The site on this RNase H family protein from Clostridium scindens poses a mixed chemical problem. A tryptophan, a leucine and a methionine offer greasy surface, but they sit among charged side chains and backbone groups that like to keep their hydrogen bonds. A binder has to cover the first kind of surface while accommodating the second. All structures and binding changes here come from computation, and none has been measured in the lab.

The target sequence: MYEIHIFTSVDSANTRKSKKTYQYRLTWKKEVREGTGEIEGTLHEATLQALVEAMRRINQSCKIHIHSGDRYVLNMIDSQLDRWAGNGFRTAKGEPVQSKGLWEELWRLAKGQLIITEKGE

The starting design, a 91-residue minibinder: SAKKKLEKYKTAALFYANNAVYTYVYDYSGKKKISKKKLDELIAKKQETIKAIEAAKSKDEILDIIQGFFKEAAAAGIPIDYTKDPEKALQ

In silico complex, binder last:
Amino acid sequence: MYEIHIFTSVDSANTRKSKKTYQYRLTWKKEVREGTGEIEGTLHEATLQALVEAMRRINQSCKIHIHSGDRYVLNMIDSQLDRWAGNGFRTAKGEPVQSKGLWEELWRLAKGQLIITEKGE
Amino acid sequence: SAKKKLEKYKTAALFYANNAVYTYVYDYSGKKKISKKKLDELIAKKQETIKAIEAAKSKDEILDIIQGFFKEAAAAGIPIDYTKDPEKALQ
Repeated sequence: MYEIHIFTSVDSANTRKSKKTYQYRLTWKKEVREGTGEIEGTLHEATLQALVEAMRRINQSCKIHIHSGDRYVLNMIDSQLDRWAGNGFRTAKGEPVQSKGLWEELWRLAKGQLIITEKGE
Repeated sequence: SAKKKLEKYKTAALFYANNAVYTYVYDYSGKKKISKKKLDELIAKKQETIKAIEAAKSKDEILDIIQGFFKEAAAAGIPIDYTKDPEKALQ
């Protein structure tokens, strides 16, 4: 089973919706794969978009280490993603969670993966 | 080496625990009513199980931890398909 590291970054810490440039890097053994893109969105939406694009490039079951400066996203992966998947991605008031589509896609891509969030950076 | 063998077994057991909860959430919540309380309990039990597996010093210890996880899930009224050997379940 491969052990893959995903690194994400966003060019701005601005949490409001604006043009963001995001980057990701996948590493395993001696291999590197990179990607970049632009999104009109929040900081967290840009982080999620980068993670989704990185995860789409994985075609087998892996142990995946996620490195990101976006601690909110890492915390939600650890503590909320399972709960949201169980309740249809809704808040306590019954409204769709913010960025529901990106969280749903991340959940779908997590099938058969072991995800470890790395919060030390 | 014995250390590498233990770490491979831990990784397989972590996959087993994670995939069991994923499968439950995906397959059963769409077909059955579960309470928020039961979902929260299962997620917390998974987190406790992961920590215990990471701290374990032997294969037998890991197997006991996994069996305990599924026994407690079943006692909460959540049916989970169970196997005794995490490595075989992931192959």

The binder presents two helices. Helix 1 runs from the target's M1 and L114 toward its W107, while helix 2 faces the target's D78, D82 and R83. Each step applies several mutations, always to the binder, and is compared with the running best.

We begin with V21N/Y22D/L39Y. V21 grazes the target's D82, L39 rests on its R83 and G86, and Y22 lies against its W107 and K111 while hydrogen bonding to the W107 backbone. Predicted affinity decreases sharply, and no reliable binding mode emerges. Trading an aromatic ring for a small acid plausibly uncovers W107, though the other mutations may share the blame.

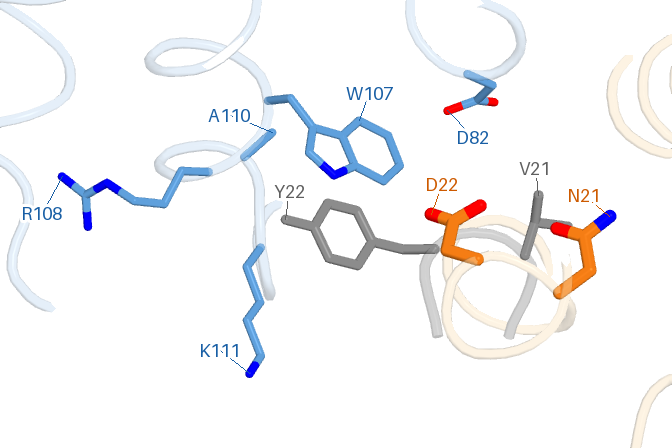
Y22D and V21N laid onto the earlier pose near target D82, W107 and K111, with old side chains in gray, new ones in orange and target residues in blue. Dashes in these pictures mark polar contacts in a single prediction; only those that persist from model to model count as bonds in the text.

Y22W/V25Y/I43K changes the same tyrosine, along with V25, which touches the target's A85 and W107, and I43, which covers its D82 and R83. This is a much poorer predicted binder, again without a credible complex. Two larger rings may crowd W107, and the lysine could put positive charge beside R83.

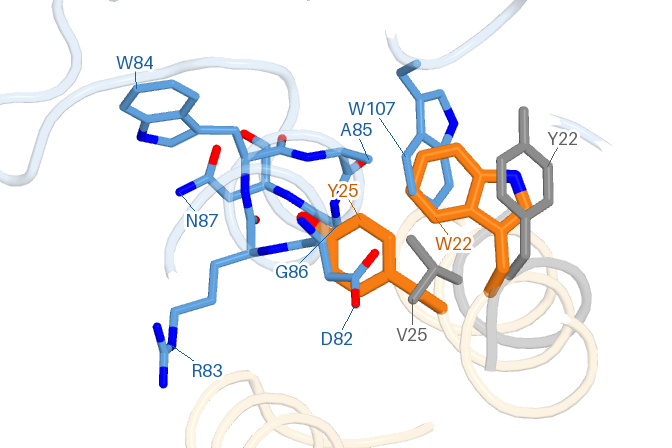
Y22W and V25Y laid onto the earlier pose beside target A85, G86 and W107.

In L14Q/Q47K/T83S, the outgoing L14 contacts the target's L114, Q47 hydrogen bonds to its D78 backbone, and the binder's T83 has no regular partner. Predicted affinity increases, and this becomes the running best. Q14 stays against L114 and adds a hydrogen bond to the target's K63, which also gains a salt bridge with binder E54. K47 only brushes D78, and S83 stays clear. Glutamine may suit a spot where nonpolar surface meets a charge.

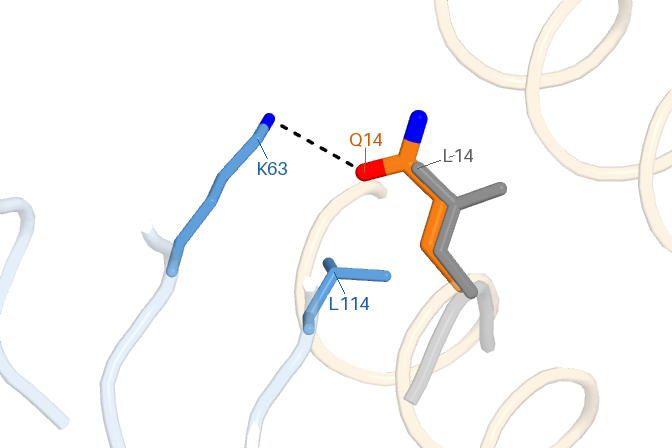
L14Q with target K63 and L114.

Y22P/L39V/E54D alters the ring on the target's W107, a leucine now just skimming its G86, and the acid paired with its K63. The set is predicted to be severely damaging, and the binder cannot be placed with confidence. Proline removes the ring and a backbone hydrogen bond donor, so it probably disturbs helix 1 itself.

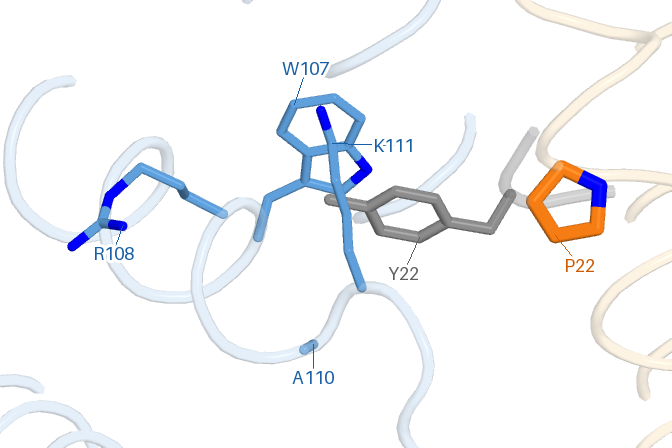
Y22P near target W107, A110 and K111.

Next comes F15M/V21E/Y28F. F15 sits among the target's M1, S61, Q113 and L114, while V21 and Y28 lightly touch its D82 and G86, respectively. Predicted affinity is far lower, with no dependable pose. One suspect is the glutamate, which could repel D82.

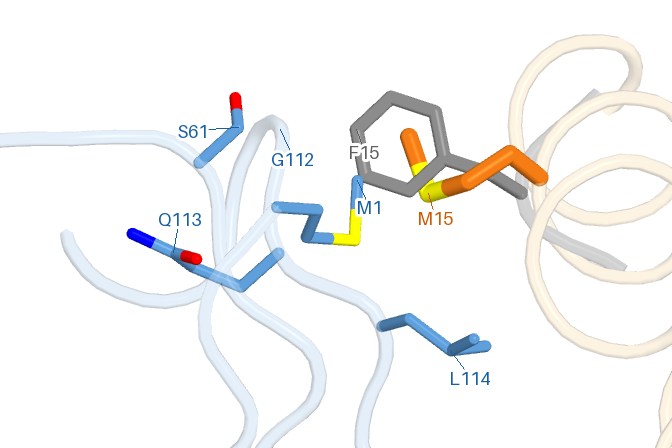
F15M among target M1, S61, Q113 and L114.

Y22F/V25I/Y28D changes both Y22 and V25 on the target's W107, plus the tyrosine skirting its G86. The combination is predicted to be strongly deleterious and yields no trustworthy structure. Phenylalanine keeps the ring but cannot donate a side-chain hydrogen bond, which may matter, although the larger isoleucine and new acid cloud the comparison.

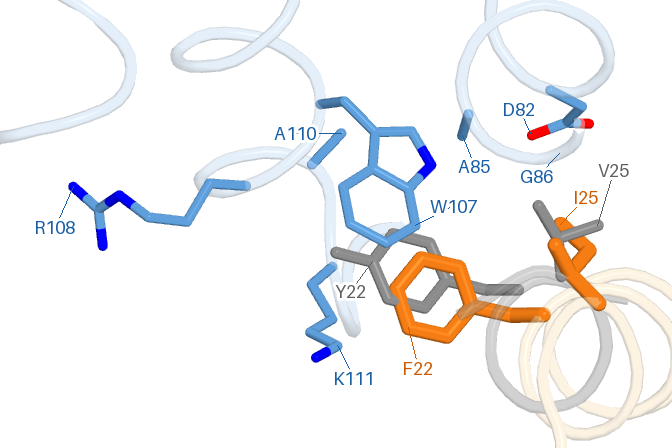
Y22F and V25I around target A85, W107 and K111.

With T11F/Y22W/Y26L, the residues replaced are T11 on the target's M1, Y22 on its W107, A110 and K111, and Y26 at the fringe of W107. Predicted affinity falls steeply. F11 spreads over the target's M1, C62, K63 and L114, but neighboring F15 loses M1, Q113 and L114. L26 and W22 both contact W107, yet the backbone hydrogen bond is gone. Added bulk seems to displace existing interactions.

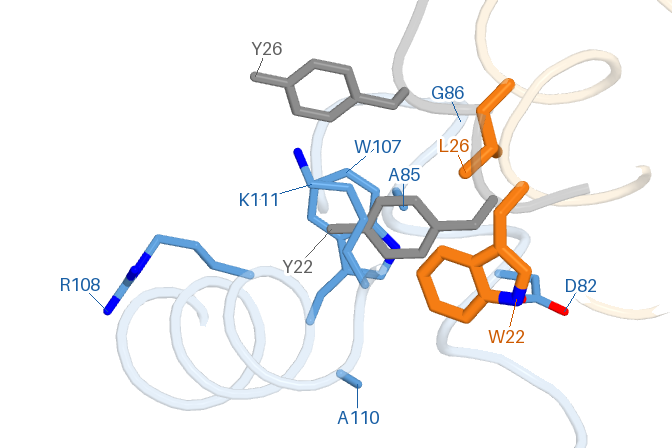
Y22W and Y26L near target W107 and K111.

T23D/G30K/S35D involves one helix 1 position and two loop positions, none in lasting contact with the target. It is predicted to be beneficial and is carried forward. The new residues also stay off the target. Elsewhere, Y22 gains a hydrogen bond to the target's W107 and Y28 settles against its G86, while D40 loses some packing with its R83. The effect is presumably indirect, and these contacts leave the cause unclear.

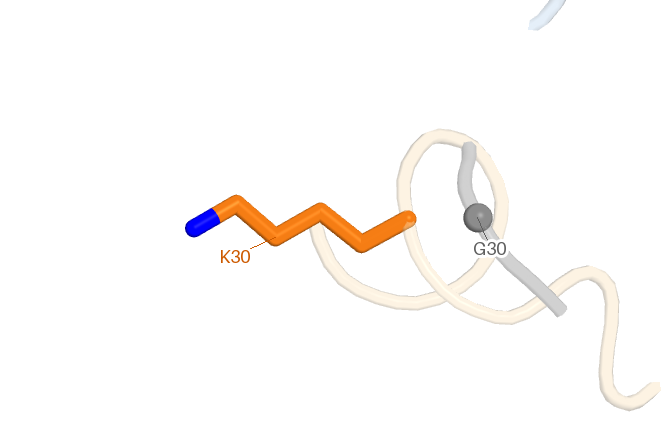
G30K, with no target residue close enough to draw.

Now take N18E/N19V/V21T. N18 hydrogen bonds to the target's Q113 backbone and touches its L114, N19 grazes its G112, and V21 currently has no steady partner. The step is predicted to be neutral, so the running best stands. E18 keeps L114 but gives up the hydrogen bond, V19 loses contact, and T21 brushes the target's D82. That hydrogen bond appears dispensable here.

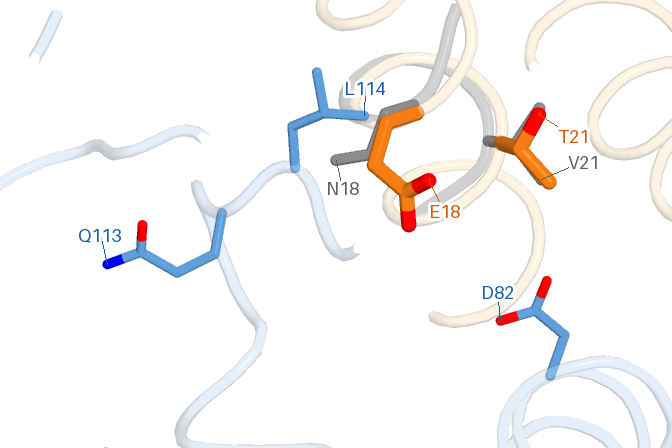
N18E and V21T with target D82, Q113 and L114.

K32R/D40N/A44K changes D40, which forms a salt bridge with the target's R83, and two residues without firm target contacts. It is predicted to be tolerated, with no gain worth keeping. N40 hydrogen bonds to R83, R32 just reaches the target's G86, and K44 finds no partner. A neutral acceptor can apparently stand in for the acid.

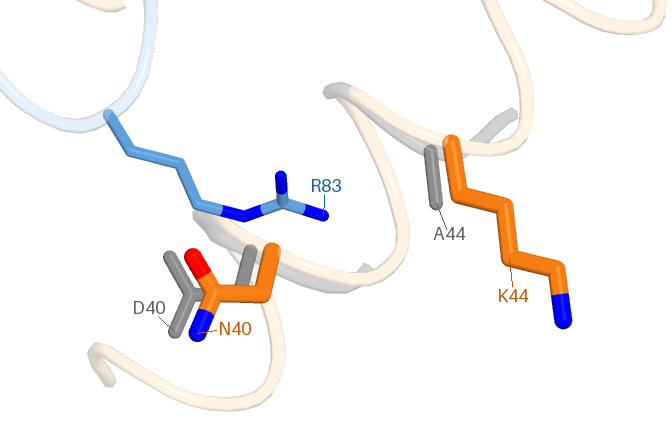
D40N and A44K near target R83.

In K5E/F15I/K31S, neither lysine engages the target, whereas F15 contacts its M1, S61, C62, Q113 and L114. Predicted affinity is higher, making this the running best. I15 fits against M1, G112, Q113 and L114, while E5 and S31 remain uninvolved. Binder T11 picks up the target's K63 and L114, and N19 bonds to its G112 backbone, though Q14 loses its bond to K63. The smaller side chain may seat helix 1 more snugly, but the two lost positive charges could also contribute.

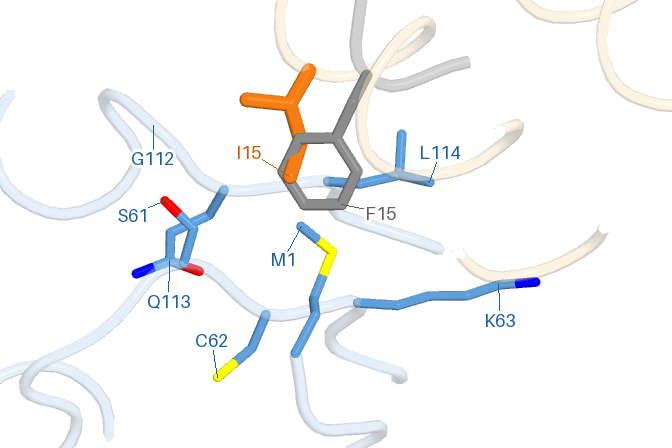
F15I among target M1, G112, Q113 and L114.

A12L/V25G/K46L replaces an alanine at the edge of the target's M1, the valine on its W107, and the lysine paired with its D82. The result is a far poorer predicted binder. The pose shifts, bringing binder K8, T11 and L12 onto the target's Y2, while G25 and L46 hold no steady contact. Glycine both removes packing and favors a floppier helix, which may help explain the slip.

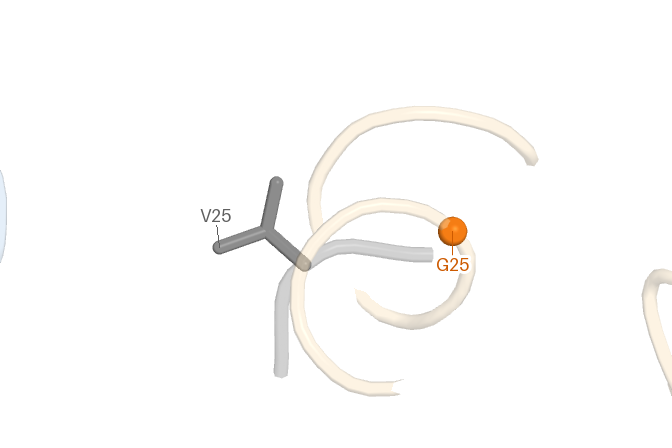
V25G, with the old binder laid onto the new pose and no target residue close enough to draw.

N19H/V21I/Y22D acts on N19, bonded to the target's G112 backbone, V21, now against its D82, and Y22, bonded to the backbones of its W107 and K111. Predicted affinity decreases heavily, and no convincing complex forms. An ionized aspartate can neither cover W107 as a ring does nor donate to backbone carbonyls, making it a likely contributor.

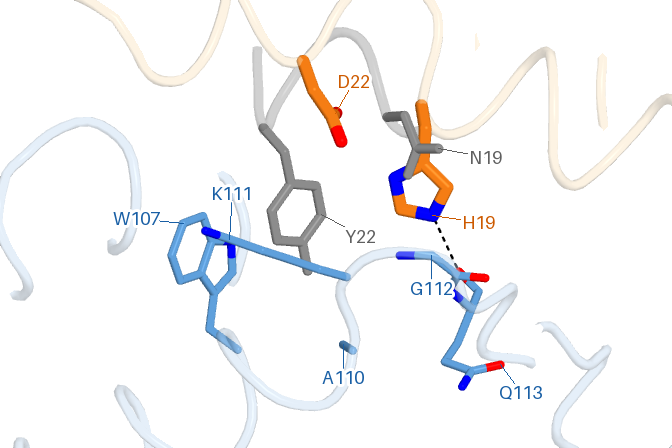
N19H and Y22D near target W107, K111 and G112.

For I15V/L39F/K46D, the starting contacts are I15 in the patch by the target's M1, L39 on its G86 and K46 with its D82. The mutations are predicted to be highly damaging. V15 no longer reaches M1, binder N19 loses its hydrogen bond, and D46 has no partner, although F39 adds contact with D82. Valine may be too short, and an acid is probably unwelcome near D82.

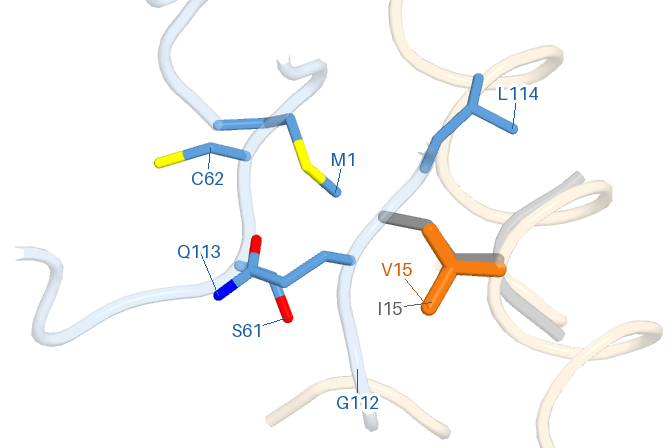
I15V with target M1, G112, Q113 and L114.

Y22A/L39A/D40E changes the residues meeting the target's W107 and K111, its G86, and its R83, in that order. Predicted affinity is much lower. E40 preserves the salt bridge, but A39 loses contact and A22 retains only a touch on W107, without hydrogen bonds. Binder T11 and I15 also shed contacts, suggesting that the trimming loosens helix 1 well beyond the mutated site.

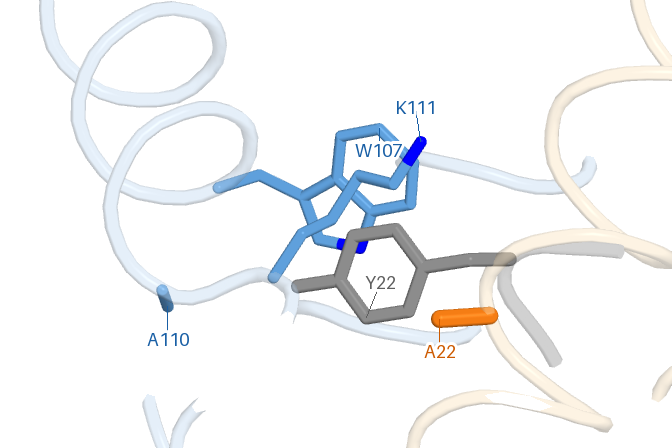
Y22A beside target W107, A110 and K111.

D40N/K46Y/K47R reworks helix 2, where D40 pairs with the target's R83, K46 pairs with its D82, and K47 bonds to its D78 backbone. This is predicted to be very deleterious. N40 again bonds to R83, and Y46 finds no partner. R47 takes over the D82 salt bridge and bonds to the target's S79 backbone, but comes close to the like-charged R83. Since D40N was tolerated earlier, suspicion falls on that repulsion and the tyrosine.

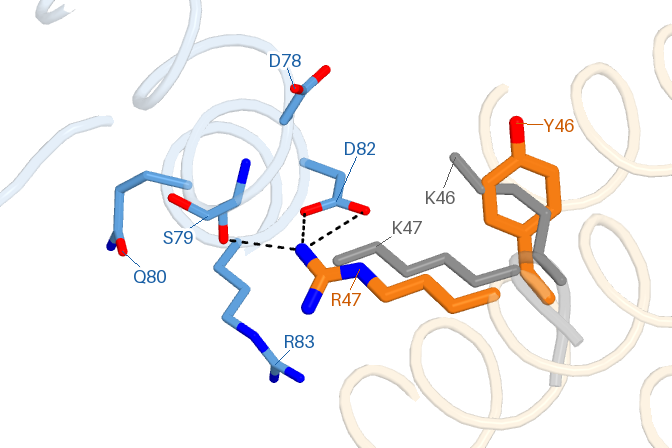
K47R and K46Y near target D78, S79, D82 and R83.

Y22H/I34N/K46F replaces the tyrosine on the target's W107 and K111, a loop isoleucine on its G86, and the lysine bridging to its D82. Predicted affinity is essentially unchanged, and the running best stays. H22 touches W107 and K111 and keeps the bond to the W107 backbone, presumably because histidine is also a ring that can donate. N34 loses contact and F46 merely skims D82. New links may compensate: binder D23 pairs with K111, and N18 bonds to the target's A110 backbone.

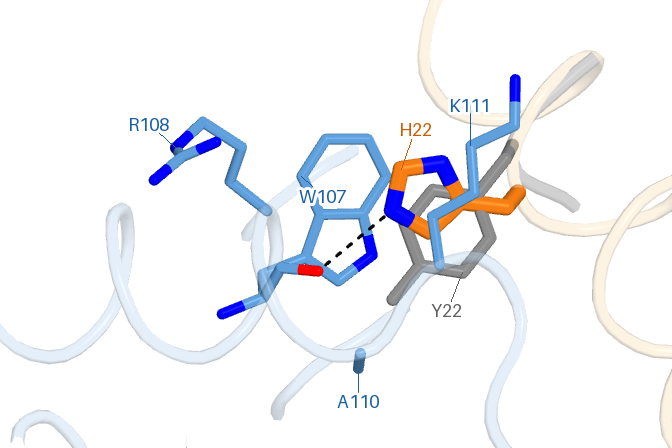
Y22H against target W107 and K111.

I15K/V25A/K46E changes I15 in the patch by the target's M1 and L114, V25 on its W107, and K46 opposite its D82. Predicted affinity drops a long way. K15 keeps M1 and bonds to the target's S61 but leaves G112, Q113 and L114. A25 trades W107 for D82, and E46 sits close to that same acid. Lost nonpolar cover and charge repulsion are both plausible causes.

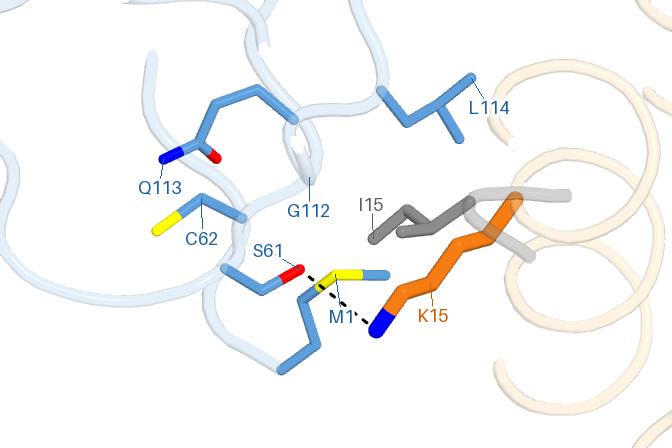
I15K near target M1, S61 and L114.

The best design overall combines L14Q/Q47K/T83S, T23D/G30K/S35D and K5E/F15I/K31S. It is a far better predicted binder than the start, with a confidently modelled interface.

Its sequence: SAKKELEKYKTAAQIYANNAVYDYVYDYSKSKKIDKKKLDELIAKKKETIKAIEAAKSKDEILDIIQGFFKEAAAAGIPIDYSKDPEKALQ

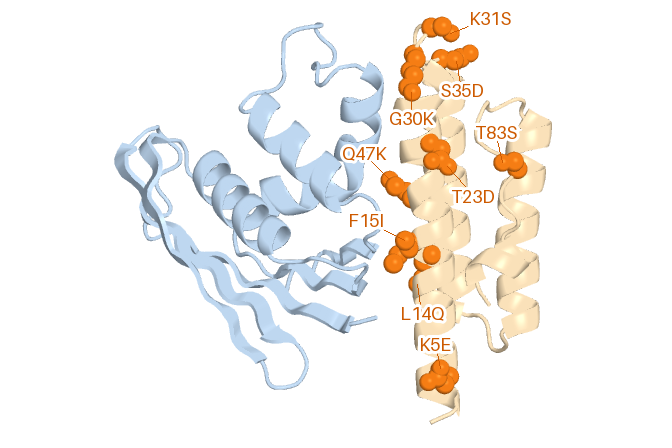
The final complex, with the target in pale blue, the binder in pale orange and side chains that differ from the start as orange spheres.

What does this target want? Since no mutation was tested alone, the preferences are inferences, but the predictions favor a helix fitted closely to two patches. At the target's W107 and K111, they favor a ring at binder position 22 that hydrogen bonds to the backbone, either tyrosine or histidine, with valine at 25. Every other replacement tried at those positions belongs to a much poorer predicted binder. At the target's M1 and L114, they favor isoleucine at 15, flanked by threonine at 11 and glutamine at 14. N18 and N19 add backbone hydrogen bonds but look more negotiable.

On helix 2, the predictions favor retaining L39 and I43 over the target's stretch from D82 to G86, an acid or amide at 40 for its R83, and lysines at 46 and 47 near its D82 and D78. The salt bridge from 46 can be lost in some company, as the phenylalanine variant shows. The things to avoid are acids at 21 or 46 facing D82, positive charge crowding R83, proline or glycine in the contact face of helix 1, and large changes in size around W107.